A nanobody against a bacterial HicB family protein

The surface that this nanobody covered on its target, a bacterial HicB family protein, comprised a short strand, the loop leading into it and one face of a neighboring helix. CDR2 lay over the strand, CDR3 followed the helix, and CDR1 reached both.

Target sequence: MKDRYIFPAIFNYADDGISVSFPDLPGCFTCGSTDEEAVQMAEEAMGLHLYGMERDGDPIPKPTQGDQLASCSFVSW

Starting nanobody: QVQLVESGGGLVQAGGSLRLSCTASGYTSSIYQLAWYRQAPGKERELVAAINRYGMTWYADSVKGRFTISRDNTKNTVSLQMDSLKPEDTAVYYCNALVRYYDDGYGDRFWGQGTQVTVSS

Modelled complex:
Amino acid sequence: MKDRYIFPAIFNYADDGISVSFPDLPGCFTCGSTDEEAVQMAEEAMGLHLYGMERDGDPIPKPTQGDQLASCSFVSW
Amino acid sequence: QVQLVESGGGLVQAGGSLRLSCTASGYTSSIYQLAWYRQAPGKERELVAAINRYGMTWYADSVKGRFTISRDNTKNTVSLQMDSLKPEDTAVYYCNALVRYYDDGYGDRFWGQGTQVTVSS
């Protein structure tokens, strides 16, 4: 049974692409060529990353709180 | 299933270099991301470097500028070039593969058995 997870993500618009990283999830990162694709890829990357952490018994970090929601896009899984 | 075999660990003096290699076998076409983790005695395992299928890389702050991760898909290998080694880099280094079976986030993580890196002062 999966819990719903919500983490802030940073979308960096550079050159001909959009890169996405998660400040609370080291090593969770992806990209897309449009906003819609980047959001979809971010949701899938986060889900895969968290699933792997849960399978290994790794503690899931708490999402950064406070002003992070004002400065970051919100990704749920 | 993905199997991972590490090599290249050993003893080196501070300031020296080592190159770790990890060869993947099995369902390697499903690998989304390859990574190196390390664990020193009494400490939690930490992510050192990662490279995803798009060629994007990530490094821990403690190793930026000293370590370089690279991937050769034709040989199914991932390497970690470790330069300017410090005693604090002493740990067992583990290769890790993040595998995606479906676009909806289903997958798994696979680990190698680890290779010891010891940096003497």

Residues are numbered sequentially along each chain, not by an antibody convention. All structures and binding outcomes here came from computational predictions, and none was measured. Each trial altered the current lead, the best design up to that point.

The predicted effect of W58Q on binding, judged against the starting design, was an improvement. In CDR2, Trp58 had rested on the target's Pro26, Gly27 and Phe29. Glutamine kept the Phe29 contact and hydrogen-bonded to the Gly27 backbone, suggesting that a polar partner suited this loop better than a broad ring. The substitution was kept.

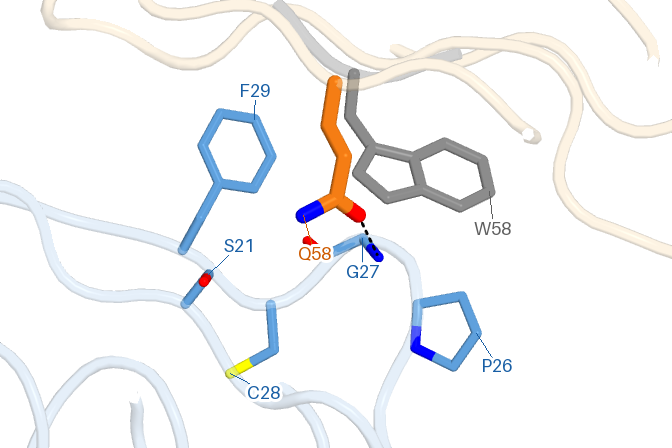
W58Q near target Pro26, Gly27 and Phe29, with the old side chain gray, the new one orange and target residues blue. Only one of the repeated predictions is pictured each time, with dashes for its possible hydrogen bonds; the text goes by what most predictions agree on, which may be fewer bonds.

M56K and Y106N, placed together in the current lead, seemed unfavorable to predicted binding. In CDR2, Met56 had covered the target's Ser19, Phe29, Thr30 and Cys31; lysine gave up Ser19 and Thr30 for a salt bridge to target Asp16. In CDR3, Asn106 touched target Tyr51 as tyrosine had. Neither substitution could be blamed alone, and both were dropped.

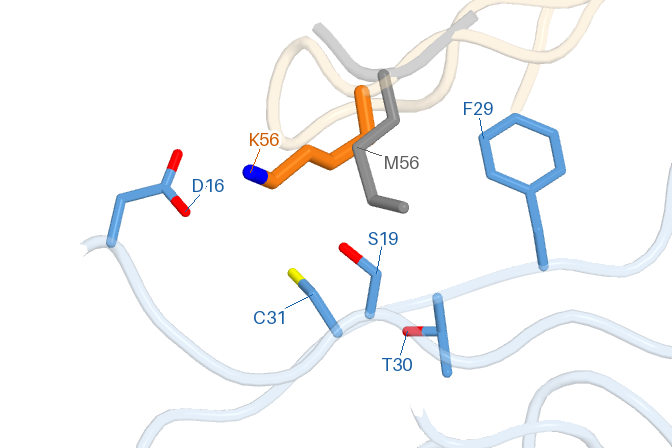
M56K beside target Asp16, Ser19, Phe29, Thr30 and Cys31.

Carrying Y54F and T57I in CDR2, the binder was predicted to bind better than the current lead. Tyr54 had touched the target's Cys31, and phenylalanine also reached Met41, nonpolar neighbors that plausibly suited a ring without a hydroxyl. Position 57 only grazed target Phe29 before and after. Both were retained, their separate contributions unknown.

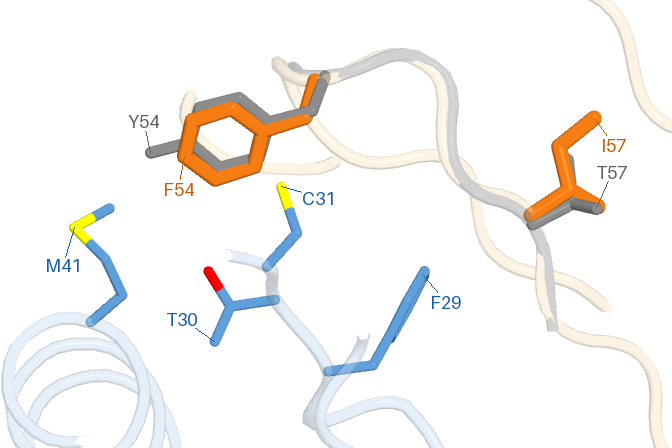
Y54F and T57I with target Phe29, Cys31 and Met41.

In the presence of G105P, modelled binding appeared unaffected. This CDR3 position merely brushed the target's Gly47 and Leu48 as either residue, and glycine had also skimmed Tyr51. Small gains elsewhere, binder Tyr106 against target Trp77 and binder Trp111 against target Asp56, brought no clear benefit, so glycine stayed.

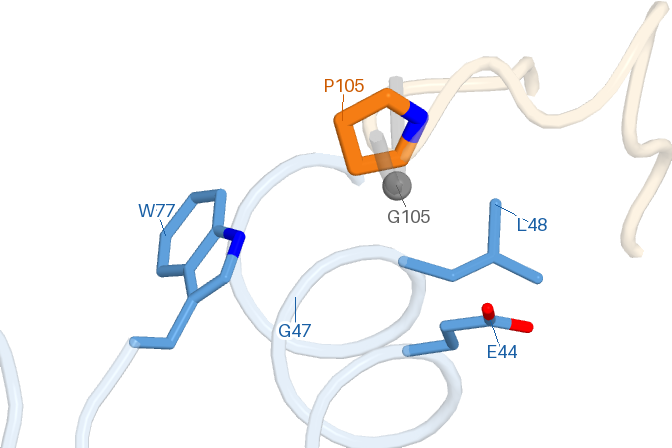
G105P near target Gly47, Leu48 and Trp77.

With D108E and R109F in CDR3, the predicted association seemed to improve. Glu108 preserved aspartate's salt bridge to the target's Arg55 and also lay against that residue. Phe109 gave up arginine's salt bridges to target Asp56 and Asp58, but covered His49, Gly52, Met53 and Asp56. Because glycine has no side chain, Gly52 probably left room on the helix for a flat ring. The pair entered the current lead.

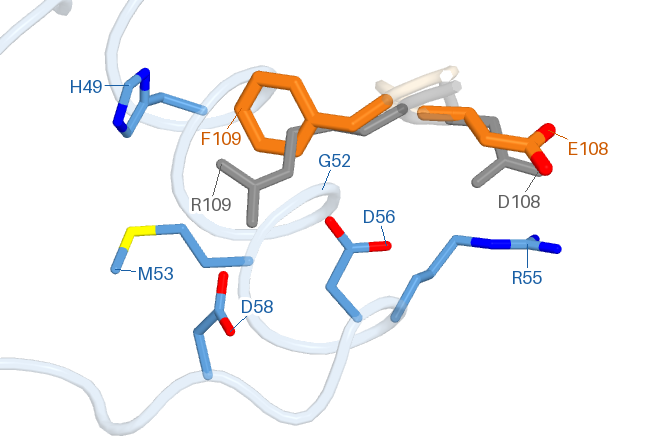
R109F and D108E against target His49, Gly52, Met53, Arg55, Asp56 and Asp58.

The computed effect of Y32M on binding was neutral. In CDR1, Tyr32 had hydrogen-bonded to the target's Thr30 and leaned on Leu48. Methionine kept only the Leu48 contact, so the hydrogen bond appeared dispensable, at least with this flexible replacement. Tyrosine remained.

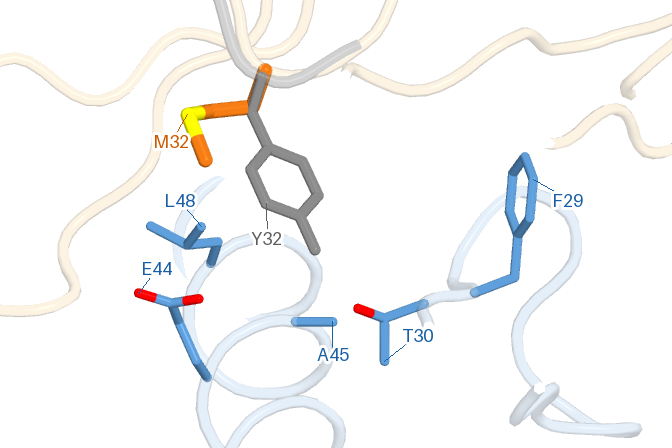
Y32M near target Thr30 and Leu48.

Q58V, introduced into the current lead, was predicted to be unfavorable to binding. Valine still touched the target's Phe29, but its hydrocarbon side chain could not reproduce glutamine's hydrogen bond to the Gly27 backbone. This supported the idea that the amide mattered, beyond simply being smaller than tryptophan. Gln58 stayed.

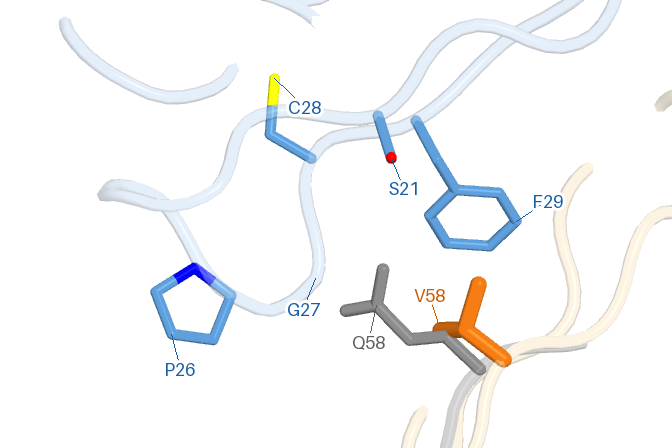
Q58V beside target Gly27 and Phe29.

Carrying L98E, the binder was expected to bind far worse than the current lead. This CDR3 leucine had sat against the target's Leu48, whereas glutamate hydrogen-bonded to His49. Contacts shifted widely: despite some new ones, binder Tyr32 left target Leu48, binder Asn52 lost its bond to the Phe29 backbone, and binder Arg100 lost its salt bridge to Glu44. A charge in this hydrophobic spot probably unsettled the interface, and it was discarded.

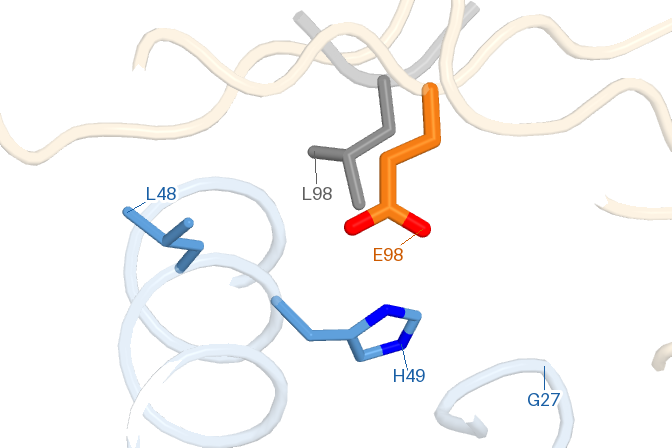
L98E with target Leu48 and His49.

In the presence of F109V, predicted binding appeared greatly diminished. Of the target patch under the phenylalanine, valine reached only Gly52, and the binder's Glu108 lost its hold on target Arg55, salt bridge included. Hydrophobicity alone was apparently insufficient; the position seemed to need reach as well. Phe109 was kept.

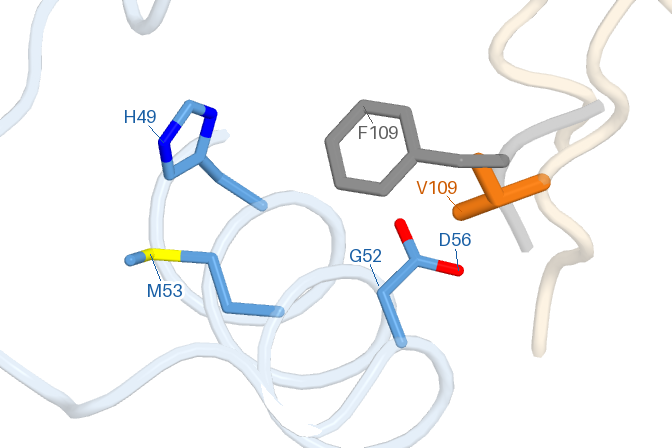
F109V over target His49, Gly52, Met53 and Asp56.

With Y32F, the modelled association seemed to deteriorate. Phenylalanine stayed on the target's Leu48 but lacked the hydroxyl that bonded to Thr30. Methionine had lost the same bond without penalty, so the contacts did not explain the difference; perhaps a flexible chain could adjust where a rigid ring could not. Tyr32 remained.

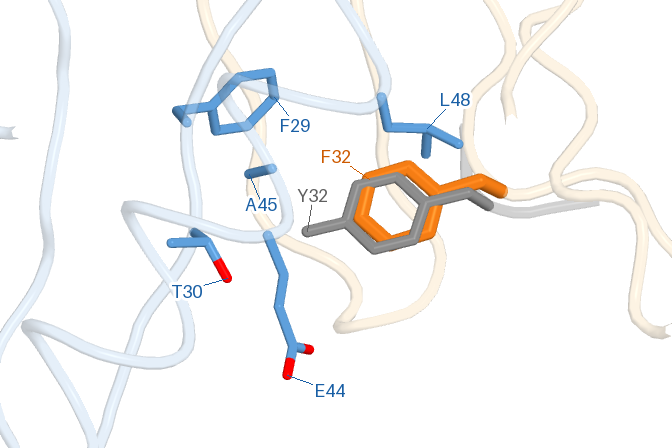
Y32F near target Thr30 and Leu48.

The joint effect of F54Y and F109S on predicted binding was a large reduction. Tyr54 kept phenylalanine's contacts with the target's Cys31 and Met41. Ser109 hydrogen-bonded to target Asp56 but left His49, Gly52 and Met53 uncovered, and binder Glu108 no longer lay against Arg55. The valine result made position 109 the likelier cause, though this trial could not establish that. Neither was adopted.

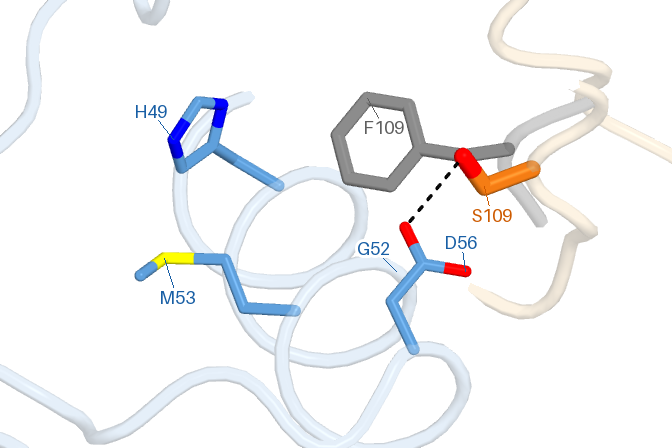
F109S over target His49, Gly52, Met53 and Asp56.

Y106V, placed in the current lead, seemed inconsequential for computed binding. Valine met the target's Tyr51 just as tyrosine had, suggesting that this CDR3 contact did not require an aromatic ring. The current lead was unchanged.

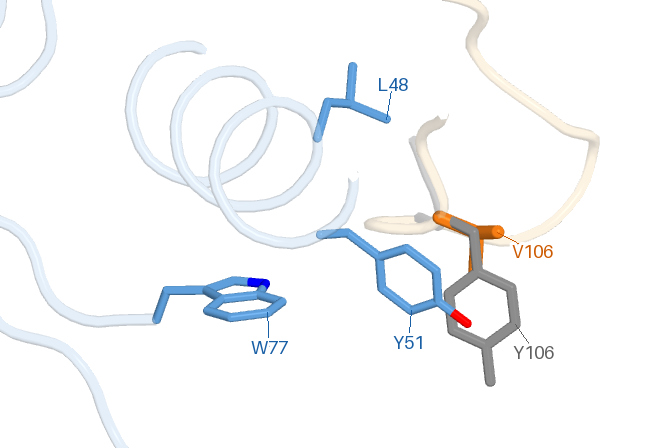
Y106V beside target Leu48, Tyr51 and Trp77.

Carrying A50Y, the binder was predicted to bind far worse than the current lead. The methyl group of Ala50 in CDR2 had sat directly against the target's Phe29. The variant could not be placed reliably on the target, so its contacts were unknown, but the ring probably lacked room. Alanine stayed.

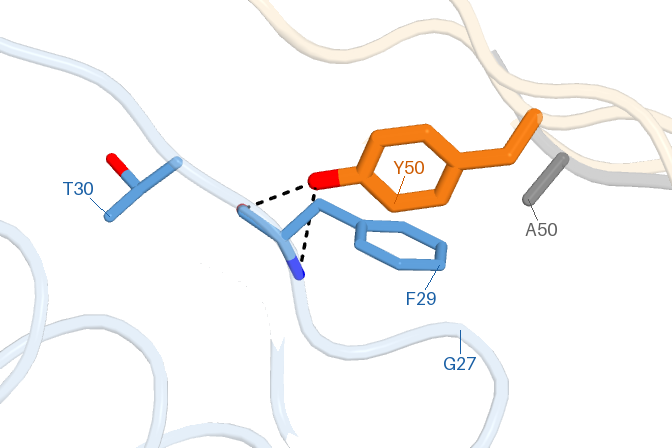
A50Y with target Gly27, Phe29 and Thr30.

In the presence of I51L, predicted binding appeared unchanged. Both isomers made only glancing contact with the target's Phe29, consistent with a CDR2 side chain that contributed little directly. Ile51 was left in place.

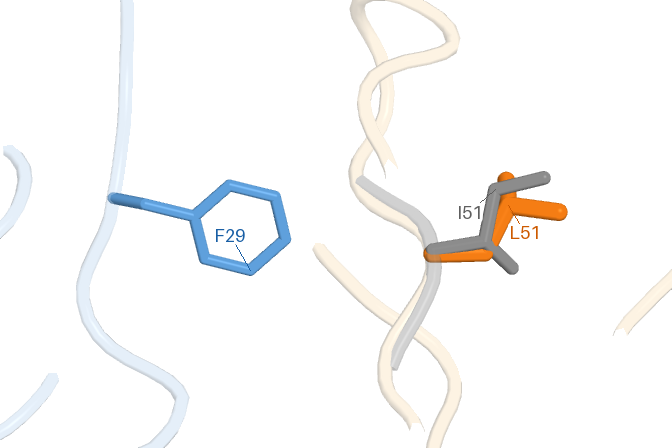
I51L near target Phe29.

With Q33T, the computed association seemed to improve. In CDR1, Gln33 had hydrogen-bonded to the backbone of the target's Gly27, whereas threonine hardly reached Gly27 or Phe29. Meanwhile, binder Tyr32 gained contact with target Ala45. The shorter side chain may have let the loop settle more closely, although the contacts offered only a partial explanation. Thr33 was carried forward.

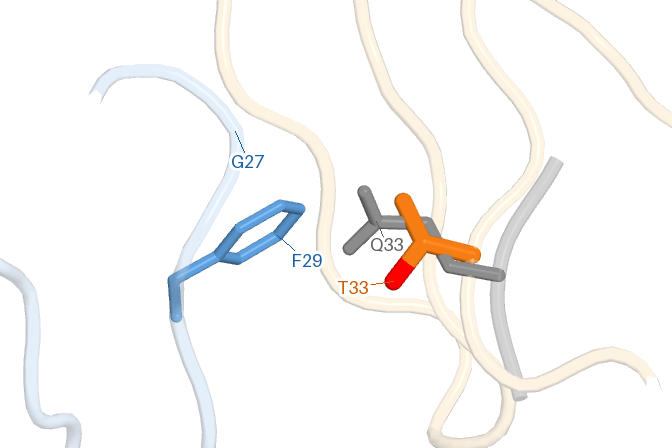
Q33T near target Gly27 and Phe29.

The predicted effect of Y32F with F54Q was a reduction in binding. Phe32 held on to the target's Ala45 and Leu48 but lost the hydrogen bond to Thr30. Gln54 bonded to target Thr30 and the Cys31 backbone while giving up Met41. Since Y32F had already been unfavorable alone, glutamine's own effect was unclear. Both were dropped.

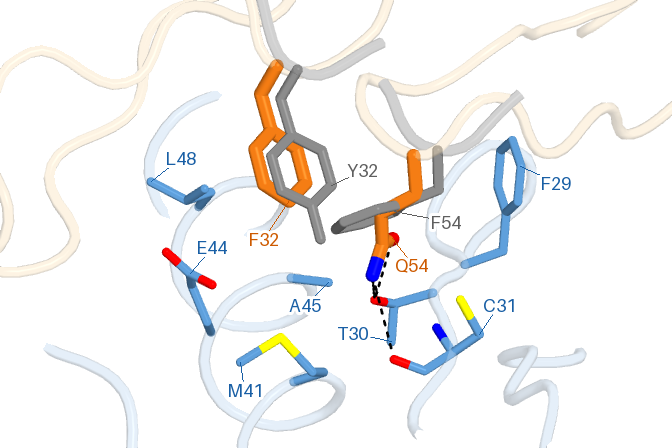
Y32F and F54Q with target Thr30, Cys31, Met41, Ala45 and Leu48.

Y106R and F109Y, added together to the current lead, seemed unfavorable to modelled binding. Arg106 maintained the contact with the target's Tyr51. Tyr109 still covered target Gly52, Met53 and Asp56, but hydrogen-bonded to His49 instead of resting against it. Either the new charge or the cost of taking a hydroxyl out of water might have been responsible, and neither substitution was kept.

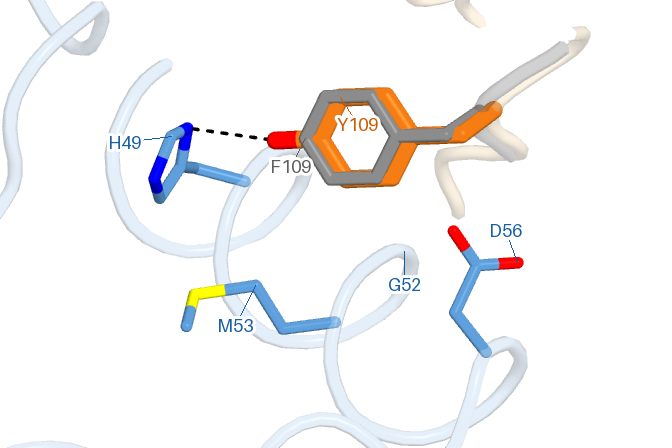
F109Y over target His49, Gly52, Met53 and Asp56.

Carrying N52Y and G107M, the binder was expected to bind far worse than the current lead. In CDR2, Asn52 had touched the target's Phe29 and hydrogen-bonded to its backbone. In CDR3, Gly107 had formed a main-chain hydrogen bond with target Gly52. No trustworthy arrangement of the complex emerged. Added bulk could have disrupted either close approach, and both substitutions were set aside.

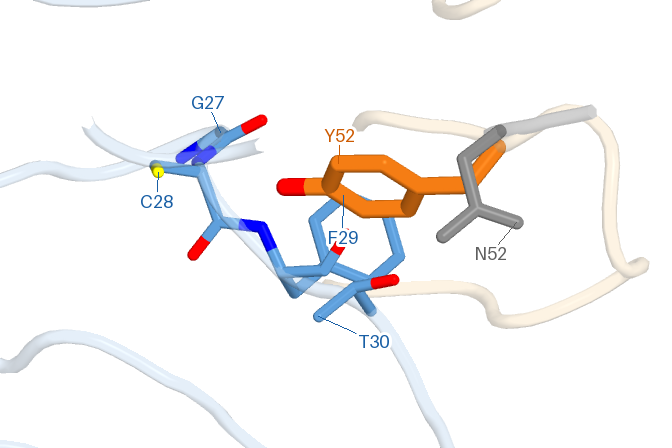
N52Y laid onto the earlier design's pose, beside target Gly27, Cys28, Phe29 and Thr30.

The best design overall was therefore the one formed when Q33T joined W58Q, Y54F, T57I, D108E and R109F. Its predicted binding was far better than that of the starting nanobody, with moderate confidence in the modelled interface.

Final nanobody: QVQLVESGGGLVQAGGSLRLSCTASGYTSSIYTLAWYRQAPGKERELVAAINRFGMIQYADSVKGRFTISRDNTKNTVSLQMDSLKPEDTAVYYCNALVRYYDDGYGEFFWGQGTQVTVSS

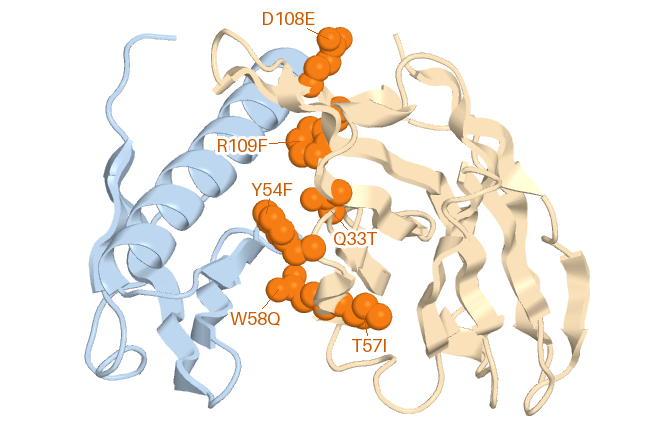
The whole final complex, with the target pale blue, the binder pale orange and side chains that differ from the start as orange spheres.

Along the target's strand and loop, the predictions favored a close fit around Phe29: a small residue at binder position 50, glutamine at 58 to meet the Gly27 backbone, and threonine over glutamine at 33. The best design also used Asn52 against the Phe29 backbone, and nonpolar Phe54 and Met56 around target Cys31, although those positions were only varied alongside others.

Along the helix, the predictions favored leucine at binder position 98 against target Leu48, tyrosine or methionine at 32, and a broad phenylalanine at 109 over target His49, Gly52 and Met53. Binder Gly107 lay close to the helix, and salt bridges flanked this core, from binder Arg100, Glu108 and framework Arg45 to target Glu44, Arg55 and Asp58, respectively. Binder positions 51, 105 and 106 tolerated the single substitutions tried. The predictions argued against bulk at 50, negative charge at 98, a small side chain at 109, valine at 58 and phenylalanine at 32, and a new hydrogen bond or salt bridge was no guarantee of gain when nonpolar contact was given up for it.